# Editing a minibinder against a DUF1579 domain-containing protein

The surface this binder covers on its target, a DUF1579 domain-containing protein, is made mostly of beta strands, with some loops and a small contribution from a helix. The strands mix nonpolar side chains with polar ones, and the loops carry several charges. The binder, 83 residues long, meets this surface with three helices and its N-terminus.

Target sequence: MATNNISEPENDDALTSQNSSKPDPAMARLNVFVGKWNTEGVIKASPSGPADQLKAIDTYEWLPGGHFLIHHVDGHMGKEEVKAIEIIGYDASSQKYTTHSYDNQGNFSAYQANLIDRAWTILGKSERFTGMFSEDSNTLTGSWELSNDGKKWVHWMDIKLTKVI

Starting binder sequence: MMTEKEGLEKMIEIAEEAKTADDEEVKEAVMSLMALTVQFMGGDEELFRKVYSKLKELEDDPEGFREYADELIEILEEYLKKL

The predicted pose of the binder on its target:
């Protein structure tokens, strides 16, 4: 008589990685960003600093696989070059987008973000953005605010992104 | 990272404090509430639209917000119970 069968081992977590090959459905909501945008930002003069302006090209594209949206910034704040990359993903446990930014000054920033309807927010410890897409999704208009203590938020920069195509 | 429960609790605190705040503080509170609504009220899109559109309407209307504040707190408390 043949010996009793040895059962197949259970799949371990590494062998179930095919479930992670599909992006979270929430990522598809970020399709509104995909493309190239002309960006204009205005900083009004205040006790914290002089007036200034940002002019940039912002591009958003899918990293192959659809798990992450890649955002490039190429512009100038006044005469100072601004170049950055931001990686946008989704954290299912918190039900929020997460962003990680790296720039040409060596700064790193991590944020929590969300998009509901046409409203987009980015929330950090000392910076936050609140903005809204136009009905045709061809503009995003909003403001950055700054805080030293997470309680008092002061307006910093008005932003408008206009889709190029 | 702030949870939805913590976010809603923060929103209630902001709205309560704003009821007796001066006009500039109320405007700051409304801006904070708009940001937090987008961050933490995604679980009920219909309620989100109601709250966000009202806050947007009141953006430069401190007295209108003071009149709305108790209604907002009630909405947030009900939403919090569902979490």
């Amino acid at each position: 008589m043949a010996t009793n069968n040895i059962s197949e081992p259970e799949n371990d977590d590494a062998l179930t990685s095919q479930n992670s090959s599909k992006p979270d459905p929430a990522m598809a909501r970020l399709n509104v960003f995909v493309g190239k945008w002309n960006t204009e930002g205005v900083i009004k003069a205040s006790p914290s600093g002089p007036a200034d302006q940002l002019k940039a090209i912002d591009t958003y594209e899918w990293l192959p696989g659809g798990h992450f949206l890649i955002h490039h910034v190429d512009g100038h704040m006044g005469k100072e070059e601004v170049k950055a990359i931001e990686i946008i993903g989704y954290d299912a446990s918190s039900q929020k987008y997460t962003t990680h930014s790296y720039d040409n000054q060596g700064n790193f920033s991590a944020y929590q973000a969300n998009l509901i309807d046409r409203a987009w927010t980015i929330l950090g410890k000392s910076e936050r953005f609140t903005g809204m897409f136009s009905e045709d999704s061809n503009t995003l208009t909003g403001s950055w605010e700054l805080s030293n203590d997470g309680k008092k938020w002061v307006h910093w920069m008005d932003i408008k992104l206009t889709k190029v195509i | 990272m702030m949870t939805e429960k913590e976010g809603l609790e923060k929103m209630i605190e902001i709205a309560e404090e704003a009821k007796t705040a001066d006009d500039e503080e109320v405007k700051e509170a409304v801006m904070s509430l708009m940001a937090l609504t987008v961050q933490f009220m995604g679980g009920d899109e219909e309620l989100f639209r109601k709250v966000y559109s009202k806050l947007k309407e009141l953006e430069d209307d401190p007295e209108g917000f003071r009149e709305y504040a108790d209604e907002l707190i009630e909405i947030l408390e009900e939403y919090l119970k569902k979490l």

Each effect rests on a model's assessment of a predicted interface, so structures and outcomes alike are computed, not measured. All edits are to the binder, and each variant is made from and compared with the current lead, the best design so far.

1. S32R with R49Q is predicted to be harmful. In the starting design, S32 on helix 2 hydrogen-bonds to target R128, and R49 on helix 3 forms a salt bridge with target D117. The variant cannot be placed reliably on the target. One edit may bring two positive charges together and the other removes a charge pair, so either could be responsible. The starting design remains the current lead.

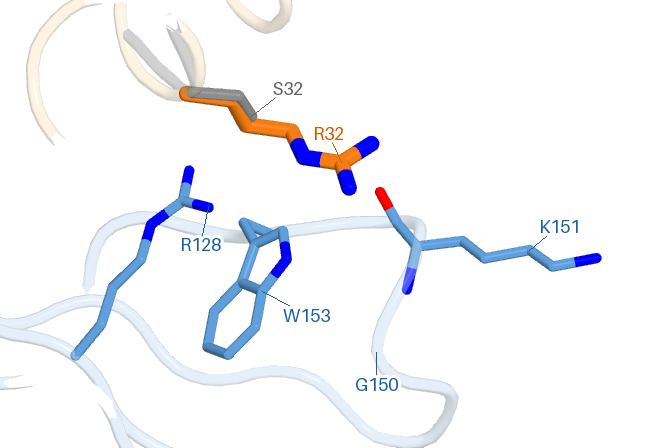
S32R laid onto the starting pose near target R128, K151 and W153, with the old side chain gray, the new one orange and target residues blue. Dashes in these pictures mark polar contacts in a single prediction; the text follows the consensus of the predictions, so the two can differ.

2. M1G also comes out as harmful in the prediction and is dropped. The binder's N-terminal methionine rests against target Q112, and with glycine there the binding geometry becomes uncertain. Added backbone flexibility may be the cause, so this need not mean that methionine itself is required.

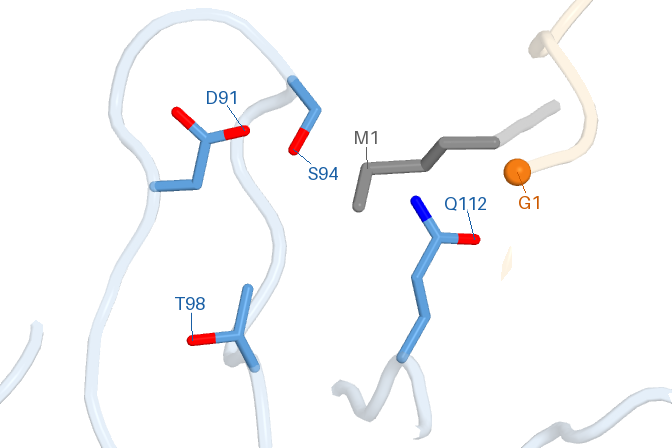
M1G near target D91, S94, T98 and Q112.

3. F48A is predicted to be helpful. On helix 3, alanine still touches target I116, as the phenylalanine did. Elsewhere, binder K56 gains contact with target M132, while binder R49 loses its salt bridge to target D117. Removing the bulky ring may let the helix settle more comfortably against the strands. This variant becomes the current lead.

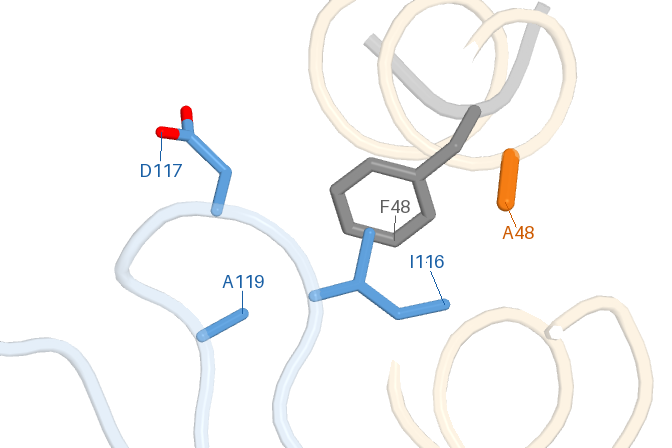
F48A beside target I116, D117 and A119.

4. For E45D, the predicted effect is very harmful. In the current lead, E45 on helix 3 forms a salt bridge with target R29, whereas the variant has no dependable placement. Aspartate keeps the charge but is one carbon shorter, which suggests that reach matters here. The edit is set aside.

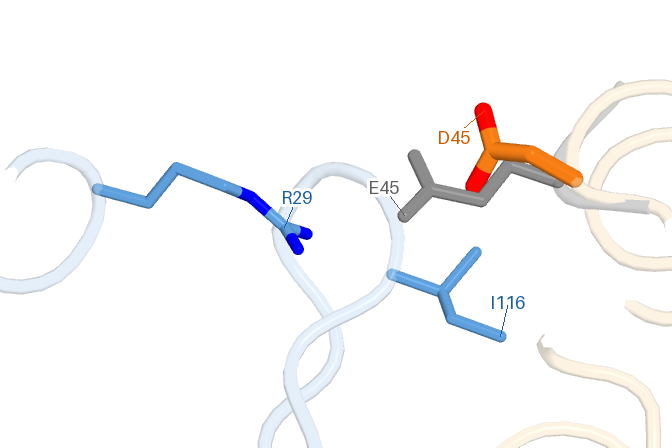
E45D with target R29 and I116.

5. Combining S32L and E45R is predicted to be very harmful, and neither is kept. Leucine cannot make the serine's hydrogen bond to target R128, and arginine puts a positive charge where glutamate paired with target R29. Both are plausible costs, but the modelled complex is too uncertain to show the new contacts.

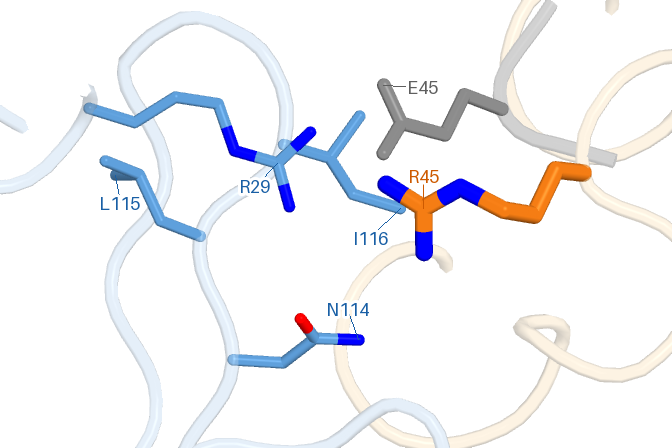
E45R near target R29, N114, L115 and I116.

6. Q39V is computed to be very harmful. From helix 2, Q39 hydrogen-bonds to target K96, Q112 and T121 and lies against target A113, T121 and L123. The variant yields no trustworthy arrangement. Valine is shorter and has no side-chain amide, so it probably gives up polar contacts that nothing else in this design makes up for. The current lead stands.

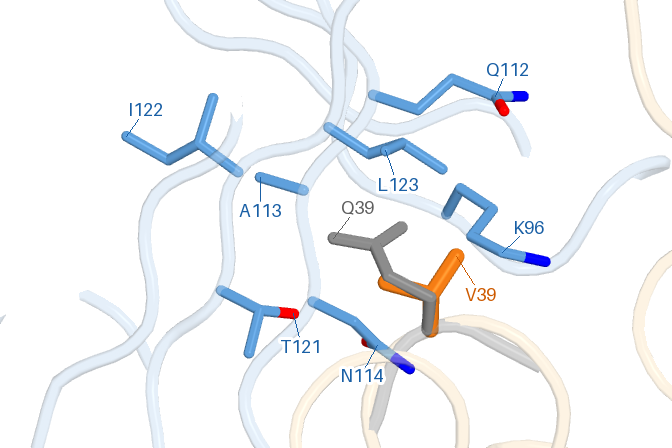
Q39V laid onto the earlier design's pose among target K96, Q112, A113, T121 and L123.

7. The prediction for V38M is very harmful as well. V38 on helix 2 nestles among target N114, I116, A119 and T121, with a backbone hydrogen bond to N114. The methionine variant cannot be positioned with confidence, perhaps because a longer side chain overfills this space. Valine stays.

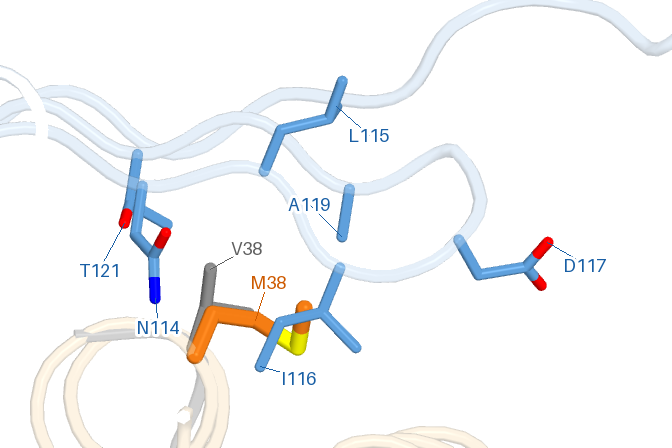
V38M laid onto the earlier design's pose among target N114, I116, A119 and T121.

8. K10L is predicted to be helpful and joins F48A in the current lead. K10 on helix 1 only grazes target K151, and leucine makes no lasting contact with the target. No new contact explains the gain, though removing a positive charge near a target lysine or steadying the helix could contribute.

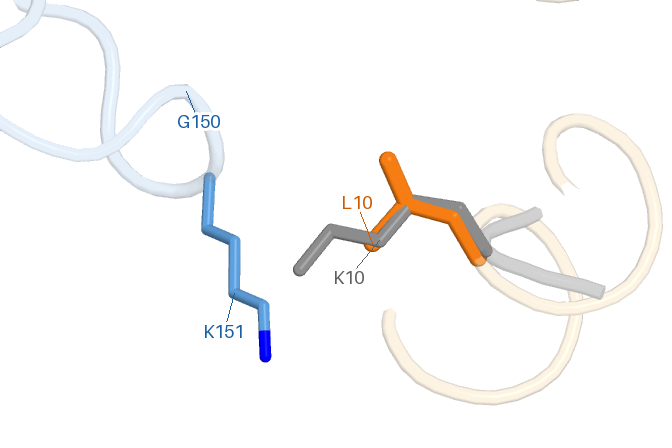
K10L near target G150 and K151.

9. Together, E45W and R49D are predicted to be very harmful. These helix 3 edits replace the glutamate paired with target R29 and the arginine lying against target D117, and they leave the binder's placement unresolved. The new aspartate may repel target D117, or the tryptophan may be too bulky. Their effects cannot be separated, and both are dropped.

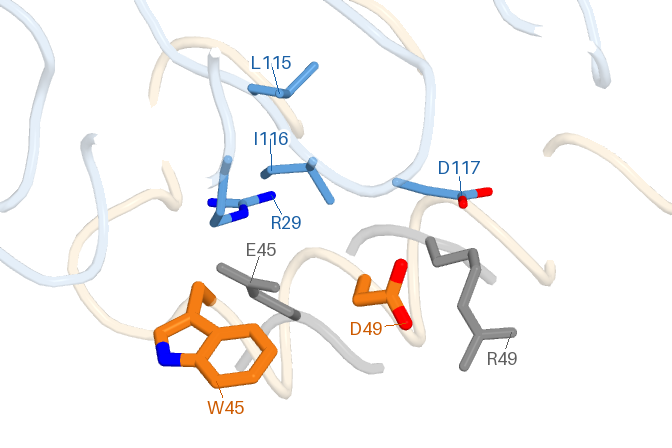
E45W and R49D with target R29, L115, I116 and D117.

10. M31A is predicted to be harmless but brings no gain. M31 on helix 2 just brushes target E145, and alanine has no persistent partner. Elsewhere, binder M1 picks up target Y111, while binder Q39 loses backbone-mediated hydrogen bonds with target K96 and T121. The side chain at position 31 seems to matter little, and the current lead keeps its methionine.

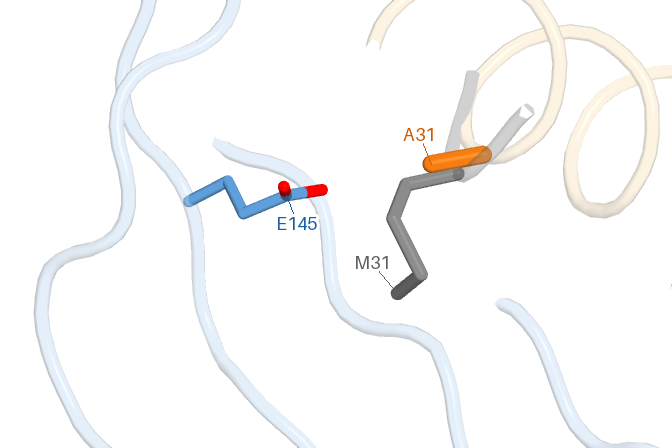
M31A beside target E145.

11. Pairing Q39V with E45Y is predicted to be very helpful. V39 gives up the glutamine's hydrogen bonds but stays against target T121 and L123. Y45 trades the salt bridge with target R29 for contact with target I116 and a hydrogen bond to the backbone of target D117. At the binder's N-terminus, M1 gains target A110 and Y111, and M2 forms a backbone hydrogen bond to target Q112. Binder A35 and F40 lose touch with target R128 and K96, respectively. Since Q39V alone was very harmful in variant 6, the tyrosine may support a slightly different seating in which valine fits. E45Y is not tested alone, so the credit belongs to the pair, and both enter the current lead.

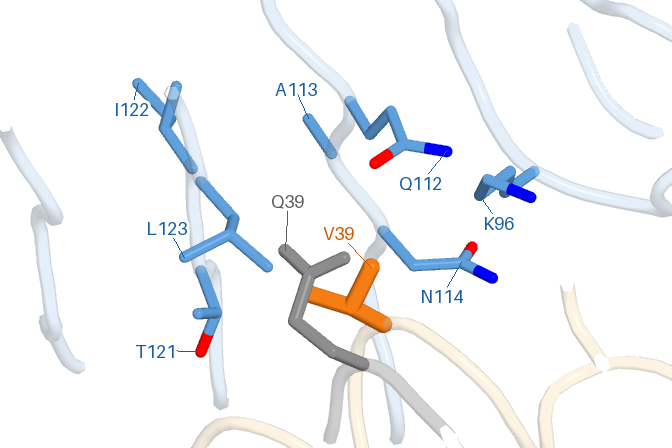
Q39V among target K96, Q112, N114, T121 and L123.

12. M1L is harmless in the prediction, leaving the design about level. Leucine lies along target A110, Y111 and Q112 just as methionine does, which is reasonable for a nonpolar side chain of similar size. Binder V39 gains contact with target Q112, and binder K56 parts from target M132. The edit is not carried forward.

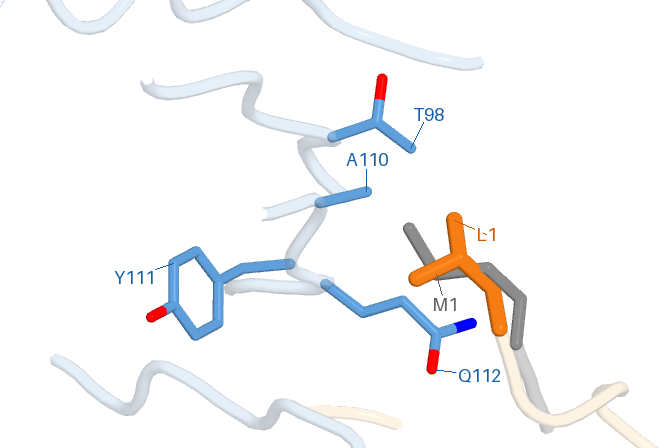
M1L with target T98, A110, Y111 and Q112.

13. V38L is predicted to be very harmful. Leucine keeps the backbone hydrogen bond to target N114 and still meets target I116 and T121, but no longer fits closely against N114. On helix 3, A48 and K56 lose target I116 and M132, while binder F40 regains target K96. Taken with V38M, this suggests that a larger side chain here pushes neighbouring parts of the interface apart. The current lead retains valine.

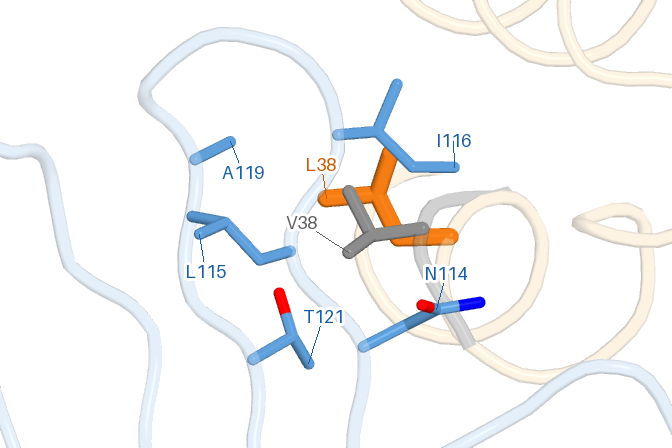
V38L among target N114, I116, A119 and T121.

14. With M1S, the predicted effect is neutral. Serine only skims target Q112 and leaves target A110 and Y111 behind, and binder K56 loses target M132. The methionine's nonpolar contacts therefore look dispensable in the current lead, which stays unchanged. The earlier cost of M1G may reflect glycine's flexibility or a less tolerant starting design.

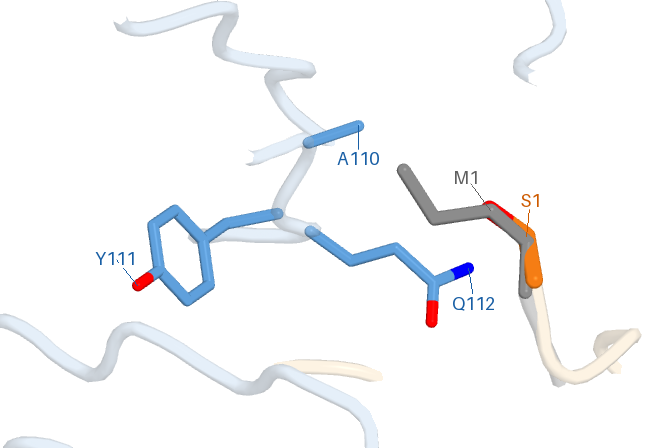
M1S beside target A110, Y111 and Q112.

15. V39Q with G43L is predicted to be very harmful, and neither is adopted. The restored glutamine hydrogen-bonds to target T121 and the backbone of target Q112, while binder loop position 43 hardly reaches target Q95 with either residue. Binder M2 loses its backbone hydrogen bond to target Q112, and binder A48 loses target I116. Glutamine may compete with the N-terminus for target Q112, or the loop may need glycine's flexibility.

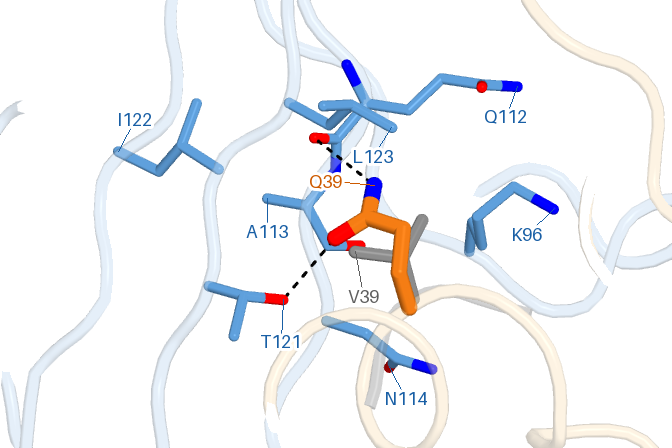
V39Q among target K96, Q112, A113, T121 and L123.

The best design overall is variant 11, which carries K10L, Q39V, E45Y and F48A. Its interface is modelled with confidence and is predicted to be far better than that of the starting design.

Final binder sequence: MMTEKEGLELMIEIAEEAKTADDEEVKEAVMSLMALTVVFMGGDYELARKVYSKLKELEDDPEGFREYADELIEILEEYLKKL

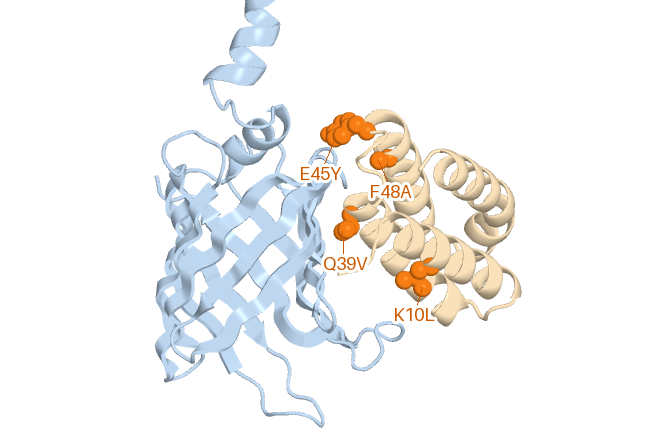
The final complex, with the target pale blue, the binder pale orange and the side chains changed by K10L, Q39V, E45Y and F48A as orange spheres.

Against this target, the predictions favor compact nonpolar side chains over the strands: valine at binder positions 38 and 39 and alanine at 48, together covering target I116, T121 and L123. Valine at 39 is favored only alongside tyrosine at 45, which lies against target I116 and bonds to the backbone of target D117. Binder F40, Y52 and K56 add contacts with target L123, A119 and M132, though these positions are never varied.

Around this core, the favored design keeps polar partners: binder E4 with target K96, E28 with target K152, S32 with target R128 and R49 with target D117. None of these is tested by a single edit. Leucine is preferred to lysine at binder position 10, position 31 tolerates alanine, and position 1 of the final design accepts leucine or serine.

The predictions argue against larger side chains at 38, aspartate at 45 and, at least in the starting design, glycine at 1. They also disfavor the paired edits that put like charges near target R29, D117 or R128, and the return of glutamine at 39 together with leucine at 43.